How a nanobody might grip a HicB-like antitoxin: a residue-by-residue walk

Our target is the bacterial HicB-like antitoxin of toxin-antitoxin system domain-containing protein, shown here as the sequence used: MAAKKIATQRYNIIYRPEPEGGFTVLVPSLPGCITWGKTLPEAKKMAIEAIRLYIETLQEAGEAAPQDAEVLASSVDVPVVSNKNNRKPALSHA
The binder we begin with is a nanobody, its residues numbered sequentially along the chain: QVQLQESGGGLVQAGGSLRLSCAASGTTFRIFLMGWYRQAPGKERELVAGIFINGYTVYADSVKSRFTISRDNAKNTVYLQMNSLKPEDTAVYYCAAATERRYEFAYWGQGTQVTVSS

Computed backbone of the complex, before any changes:
């Protein structure tokens, strides 16, 4: 029986809350796969559907789909200089 | 309902160029992916090129470096610049689209004939 086999592949996604509401979804391994949803569950659903089409289109073009390796995410705090309002009048010119 | 209208096909000598256009109308949803497919007589339809909403492109190996796909999101229009045309590029070229509402190629144009003579 030659039925089409559906294999599950993992892709990491990043949610970006938008100032006007909703969430943009970015897929780092798939450039151009950018979606949006009003809620996190909706955004995840839209991302799954968009990723599927993206991968299928690459396959039709004869390209291998990028594989998503395990990704570690972190945050860093970066000190930056303040604007001019932190400037002390006399001593800052010395 | 999305409607796609192709234009720009025709007859051209081998080595020549053509530029195809496909305008999408009838929707307020953004077009996630637009693509060109082609079908020669007696052959299966095949993907030629695709372009995603952010401008990322994909090309079939047979047309890489010769064809360039581009899009104007404000007009919902996609273009296919075809250079260095060969007789094997002869086919009916179809525009297809997937919207952000429906992530599948659900909308197709009627096709435009491209004929490349040797």
């Amino acid at each position: 029986m030659a039925a089409k086999k559906i294999a599950t592949q993992r892709y990491n996604i990043i949610y970006r809350p938008e100032p006007e509401g909703g969430f943009t979804v970015l897929v780092p391994s798939l450039p151009g796969c950018i979606t949006w949803g009003k809620t996190l569950p909706e955004a995840k659903k839209m991302a799954i559907e968009a990723i599927r089409l993206y991968i299928e289109t690459l396959q039709e073009a004869g390209e291998a789909a990028p594989q998503d390796a395990e990704v570690l995410a972190s945050s860093v705090d970066v000190p930056v200089v303040s604007n001019k309002n932190n400037r002390k009048p006399a001593l800052s010119h010395a | 309902q999305v409607q796609l209208q192709e234009s720009g096909g025709g007859l051209v000598q081998a080595g020549g160029s053509l530029r195809l256009s496909c305008a999408a109308s009838g929707t307020t949803f953004r077009i996630f992916l637009m693509g060109w497919y082609r079908q020669a007589p007696g052959k299966e339809r095949e993907l030629v090129a695709g372009i995603f909403i952010n401008g990322y492109t994909v090309y079939a190996d047979s047309v890489k470096s010769r064809f360039t796909i581009s899009r104007d999101n404000a007009k919902n229009t996609v273009y296919l610049q075809m250079n260095s045309l060969k007789p094997e590029d002869t086919a009916v070229y179809y525009c297809a689209a997937a919207t952000e509402r429906r992530y599948e190629f659900a909308y197709w144009g009627q096709g435009t004939q491209v004929t490349v003579s040797s």
Every structure and every binding outcome I describe is computed by a model; none has been measured at the bench.

Round one makes a single mutation, F32E, in CDR1 of the binder. It is predicted to weaken binding by a large margin against the starting design, which stays the reference. Phe32 sits against Cys33, Ala50 and Leu53 of the target, a mostly non-polar patch between a loop and a helix. With Glu32 the model no longer settles on a placement for the side chain. The likely reason is charge: a carboxylate gains little from greasy neighbors.

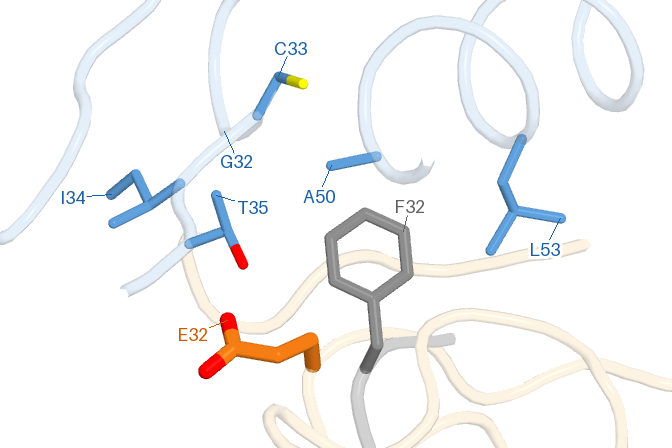
Close-up of F32E, with the old side chain in gray, the new one in orange and target residues including Cys33, Ala50 and Leu53 in blue. Here and below, any dashes link polar atoms that lie close in one sampled model; the text counts only contacts that most of the models share.

Round two stays in CDR1 with two mutations together, F32V and L33V. The calculation strongly disfavors the pair, and the starting design remains the reference. Phe32 covers Cys33, Ala50 and Leu53 of the target, while its neighbor Leu33 rests on Leu53 and Thr57. Neither valine is placed with confidence. Both replacements are still non-polar, so lost size is the probable problem, though the pair can't tell us which position matters more.

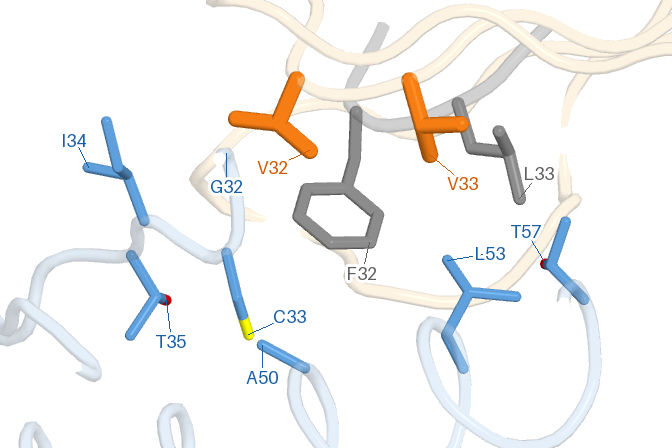
Close-up of F32V and L33V, with target residues including Cys33, Ala50, Leu53 and Thr57.

Round three moves to CDR2 and combines Y56E with V58K. Predicted affinity decreases, plainly rather than drastically, and the reference is unchanged. Before the change, Tyr56 lies over Pro31 and Tyr54 of the target, and Val58 touches Leu58. Afterwards neither Glu56 nor Lys58 has a dependable position. Two charged groups replace an aromatic ring and a small non-polar side chain, which probably suits these neighbors poorly. The cost can't be divided between them.

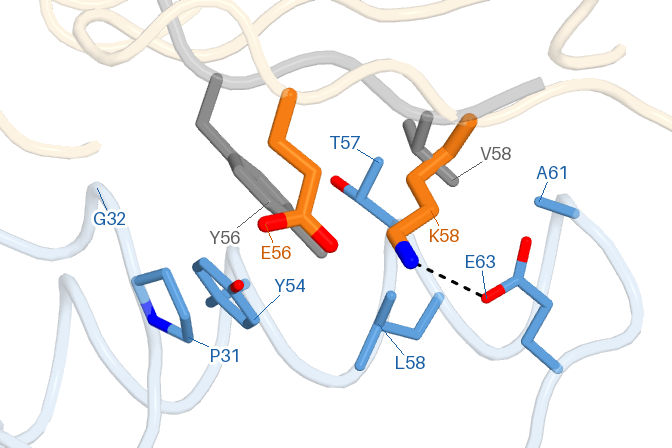
Close-up of Y56E and V58K, with target residues including Pro31, Tyr54 and Leu58.

Round four returns to CDR1 with F32L and L33A. The modelled interface deteriorates badly compared with the starting design, which we keep. Leucine at 32 is non-polar but has no ring, and alanine at 33 is much smaller than leucine. The contacts to Cys33, Ala50, Leu53 and Thr57 of the target are no longer modelled reliably. Reduced non-polar bulk is again a reasonable inference, with the blame shared between two positions.

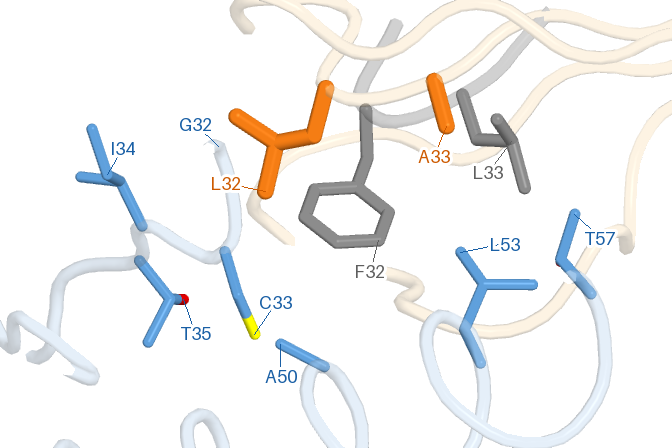
Close-up of F32L and L33A, with target residues including Cys33, Ala50, Leu53 and Thr57.

Round five tests N54T in CDR2. The calculation sees essentially no difference, so the starting design stays the reference. Asn54 touches Gly32 in a target loop and Ile34 in a strand. Thr54 keeps both contacts, and its side chain adds a hydrogen bond to the backbone of Gly32. That extra bond doesn't translate into a predicted gain. Perhaps one small polar side chain simply does much the same job here as another.

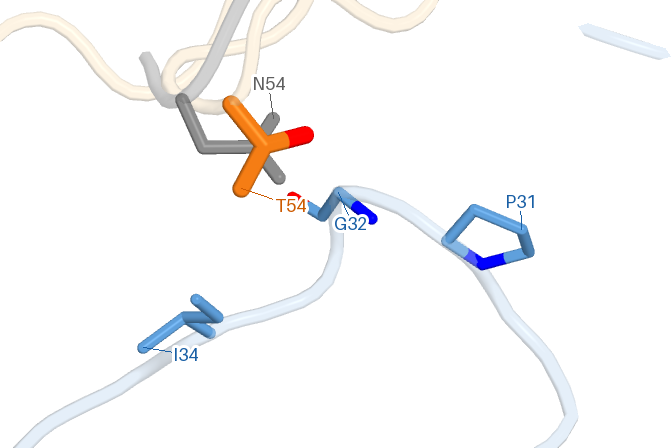
Close-up of N54T, with the target's Pro31, Gly32 and Ile34.

Round six makes Y103F in CDR3. It is computed to be favorable, a clear improvement on the starting design, and it becomes the new reference. Tyr103 already lies against Thr35, Met46, Glu49 and Ala50 of the target. Phe103 keeps all four contacts and adds Leu53. The mutation removes only a hydroxyl group, so a plausible reading is that this largely non-polar pocket prefers a ring without a polar group to accommodate.

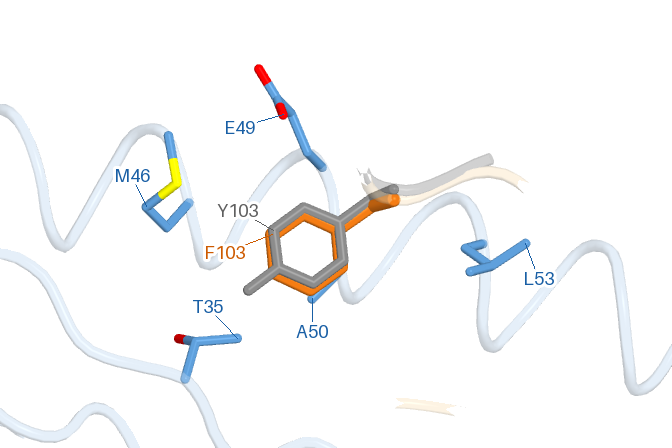
Close-up of Y103F, with the target's Thr35, Met46, Glu49, Ala50 and Leu53.

Round seven, built on that Phe103 design, tries Y56N in CDR2. Binding is predicted to weaken, and the reference holds. Tyr56 covers Pro31 and Tyr54 of the target. Asn56 still touches Pro31, and its side chain gains hydrogen bonds to the Pro31 backbone and to Tyr54. Elsewhere, the binder's Phe52 picks up Thr57 and its Arg101 picks up Trp36. So the contact list grows while the prediction falls. Losing the large aromatic surface may cost more than the new polar contacts return.

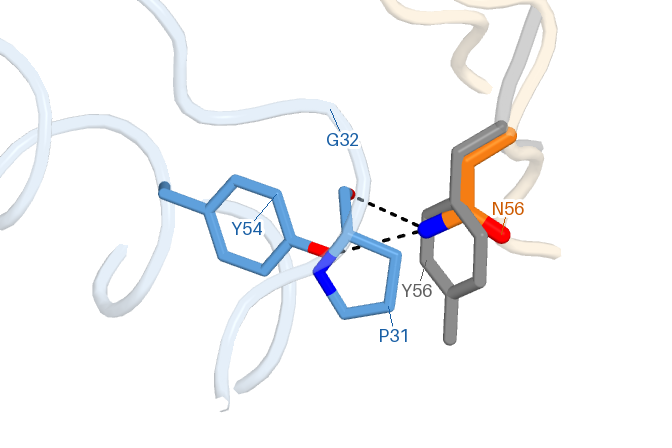
Close-up of Y56N, with the target's Pro31, Gly32 and Tyr54.

Round eight changes V58N, also in CDR2. This is strongly disfavored by the calculation, and the Phe103 design remains the reference. Val58 makes a non-polar contact with Leu58 on the target helix. Asn58 is similar in size, yet the model finds no reliable placement for it. Since bulk barely changes, polarity is the natural suspect: an amide is a poor partner for a leucine side chain.

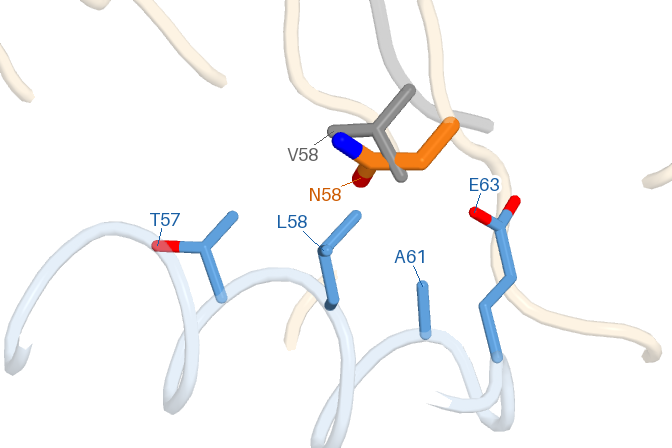
Close-up of V58N, with the target's Thr57, Leu58, Ala61 and Glu63.

Round nine revisits position 54 with N54G. Predicted affinity increases by a large margin over the Phe103 design, and this version becomes the reference. The Asn54 side chain, with its contacts to Gly32 and Ile34, is gone. In its place the binder's Gly54 forms a backbone-to-backbone hydrogen bond with the target's Gly32. Nearby, Phe52 exchanges Gly32 for Thr57, and Arg101 gains a salt bridge with Glu42. A reasonable inference is that having no side chain lets the two backbones meet directly.

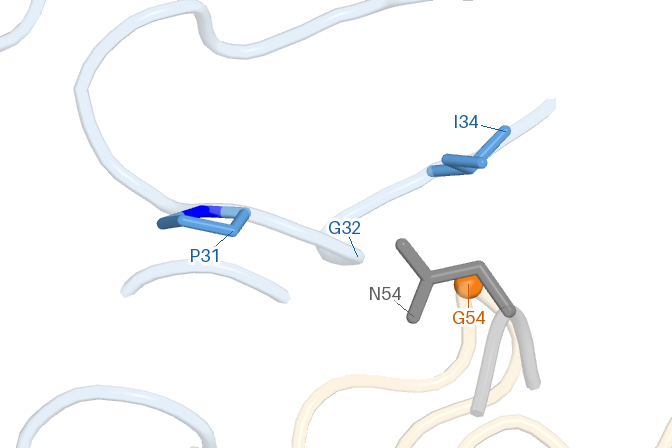
Close-up of N54G, with the target's Pro31, Gly32 and Ile34.

Round ten repeats Y56N, now in the Gly54 background. Once more the mutation is computed to be unfavorable, and the reference stays put. Asn56 again touches Pro31 and hydrogen bonds to the Pro31 backbone and to Tyr54 of the target. This time Val58 of the binder also loses its contact with Ala61. The same explanation fits both backgrounds: a small polar side chain doesn't make up for the missing aromatic ring.

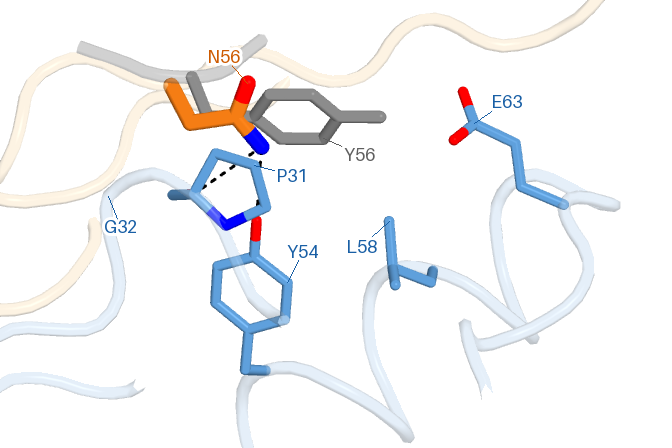
Close-up of Y56N in the Gly54 background, with target residues including Pro31, Tyr54 and Leu58.

Round eleven pairs F32Y in CDR1 with Y56N in CDR2. The modelled interface gets worse than the reference, so the Gly54 design continues. Tyr32 keeps Phe32's contacts with Cys33, Ala50 and Leu53, and its side chain gains a hydrogen bond to the backbone of Ala50. Asn56 behaves as before, and the binder's Lys64 forms a salt bridge with Glu63. Because Y56N is unfavorable by itself, it may account for the loss, but the effect of Tyr32 stays hidden.

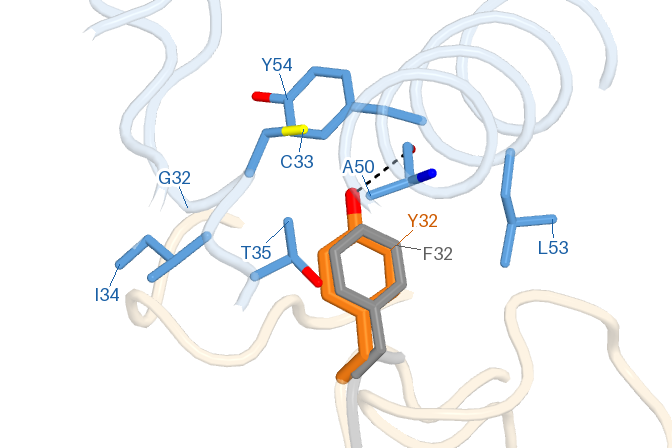
Close-up of F32Y, with target residues including Cys33, Ala50 and Leu53.

Round twelve makes I53Q in CDR2. Predicted affinity drops, and the reference doesn't change. Neither Ile53 nor Gln53 has more than light contact with Gly32 and Ile34 of the target. Elsewhere, Phe52 regains Gly32 while Phe103 loses Thr35. These small shifts don't clearly explain the result. One cautious guess is that a polar amide is less at home than isoleucine beside Ile34.

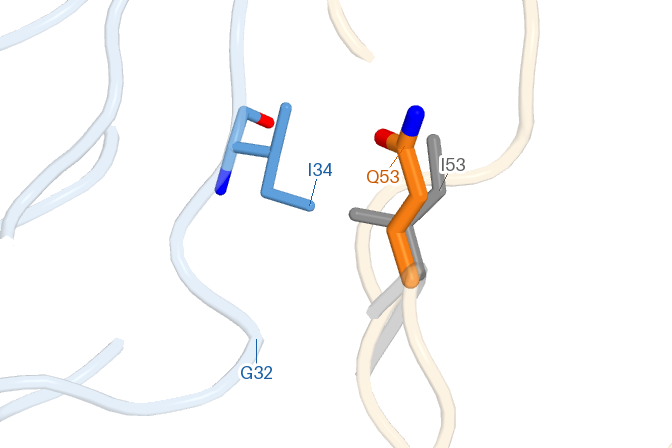
Close-up of I53Q, with the target's Gly32 and Ile34.

Round thirteen repeats V58N on the Gly54 reference. Again the calculation predicts a large loss, and the mutation is set aside. Val58 now has more to lose, touching Leu58, Ala61 and Glu63 of the target. Asn58, as in the earlier background, isn't placed reliably. The polarity argument still fits, with Leu58 and Ala61 both offering non-polar surface.

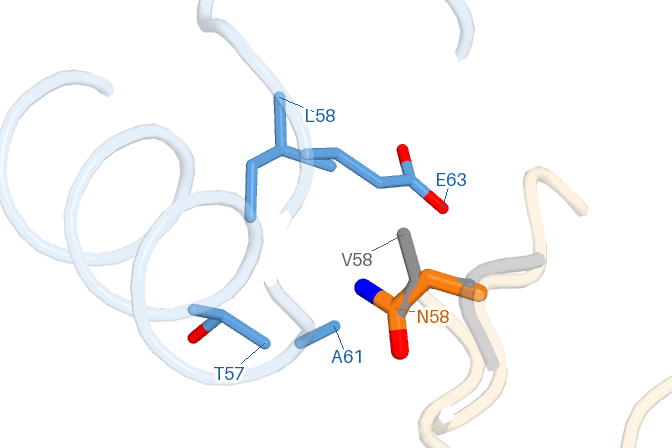
Close-up of V58N in the Gly54 background, with the target's Thr57, Leu58, Ala61 and Glu63.

Round fourteen joins F29S in CDR1 to F105W in CDR3. The pair is predicted to strengthen binding, a clear gain, and becomes the reference. Position 29 has no lasting contact with the target before or after. Trp105 makes only light contact with Leu53, Thr57 and Glu60, where Phe105 grazes Thr57 alone. Elsewhere, the binder's Ile53 now rests on Ile34, and its Glu100 contacts and hydrogen bonds with Thr35. Against that, Arg101 loses its salt bridge with Glu42, and Phe103 loses Thr35. The larger tryptophan may help, but the two mutations can't be separated.

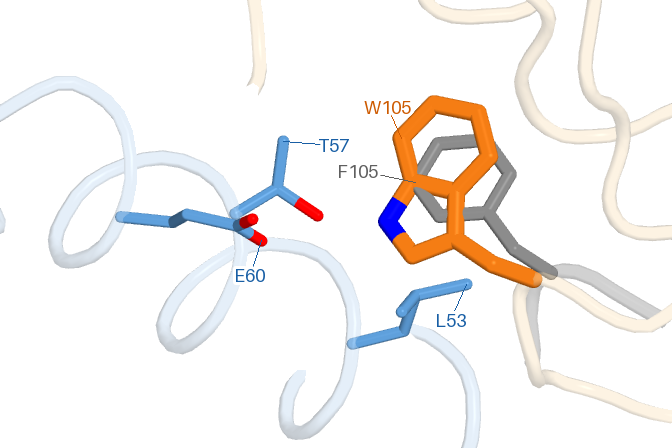
Close-up of F105W, with the target's Leu53, Thr57 and Glu60.

Round fifteen puts F32D in CDR1 together with I53V in CDR2. Binding is predicted to weaken greatly, and the Ser29, Trp105 design remains the reference. Phe32 covers Cys33, Ala50 and Leu53 of the target, and Ile53 rests on Ile34. Neither Asp32 nor Val53 is placed with confidence. Putting a charge on a non-polar patch is the likelier source of trouble, as with Glu32, although the contribution of Val53 is not isolated.

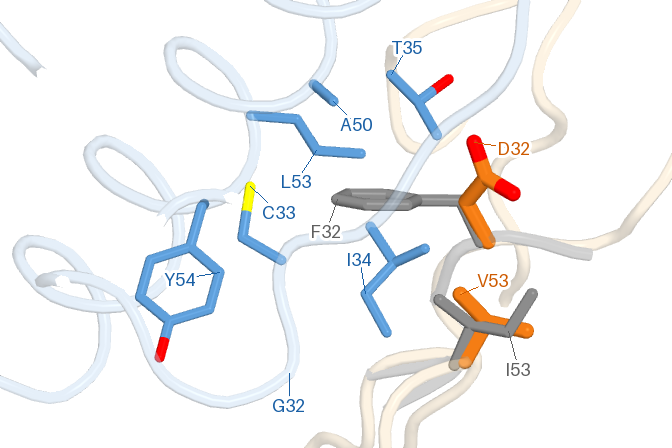
Close-up of F32D and I53V, with target residues including Cys33, Ile34, Ala50 and Leu53.

Round sixteen tests F52W in CDR2. It is computed to be highly unfavorable, and the reference is kept. Trp52 holds on to Phe52's contacts with Tyr54 and Thr57 of the target, so the direct contacts don't reveal the problem. The changes lie around it: Gly54 loses its backbone hydrogen bond with Gly32, Ile53 loses Ile34, and Glu100 loses its hydrogen bond to Thr35. Gains by Leu47, Lys64 and Phe103 don't offset this in the prediction. The extra bulk of tryptophan may disturb its neighbors.

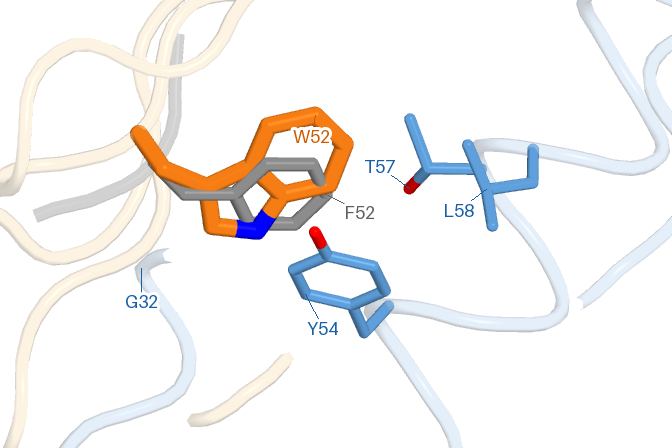
Close-up of F52W, with the target's Gly32, Tyr54, Thr57 and Leu58.

The best design overall is therefore the one from round fourteen, carrying Y103F, N54G, F29S and F105W, and its predicted gain over the starting design is large: QVQLQESGGGLVQAGGSLRLSCAASGTTSRIFLMGWYRQAPGKERELVAGIFIGGYTVYADSVKSRFTISRDNAKNTVYLQMNSLKPEDTAVYYCAAATERRFEWAYWGQGTQVTVSS

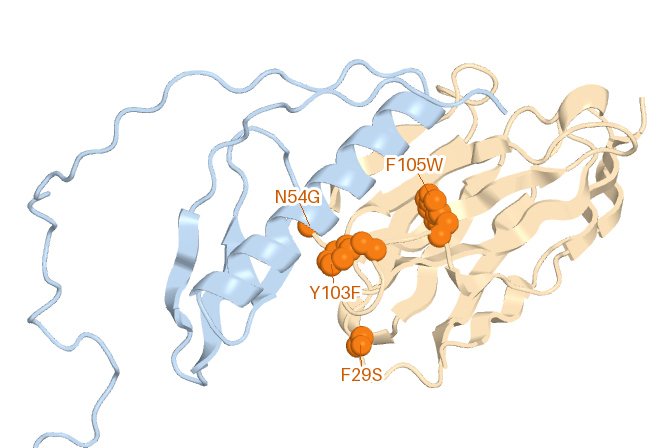
The whole final complex, with the target in pale blue, the binder in pale orange and the side chains that differ from the start as orange spheres.

So what does this target want from a binder? The predictions favor a broad non-polar contact on its helix, bordered by close backbone contact at the loop. At 32, keep phenylalanine over Cys33, Ala50 and Leu53: acidic replacements fare badly, valine and leucine fail in pairs with changes at 33, and tyrosine is unresolved. Leucine at 33 looks worth keeping, though it was never tested alone. At 103, phenylalanine is favored over tyrosine against Met46, Glu49, Ala50 and Leu53.

In CDR2, glycine at 54 is favored for its backbone bond with Gly32, while asparagine and threonine there score alike. Position 56 wants the aromatic tyrosine over Pro31 and Tyr54, since asparagine loses in each background despite its hydrogen bonds. Position 58 wants non-polar valine near Leu58 and Ala61; avoid asparagine, and treat lysine with suspicion, as it was tried only alongside Y56E. Keep phenylalanine at 52 rather than tryptophan, and isoleucine at 53 rather than glutamine. Tryptophan at 105 is promising, but its benefit can't be separated from that of serine at 29. The broader lesson is that an added hydrogen bond doesn't guarantee a predicted gain, particularly when it replaces a well-packed aromatic ring.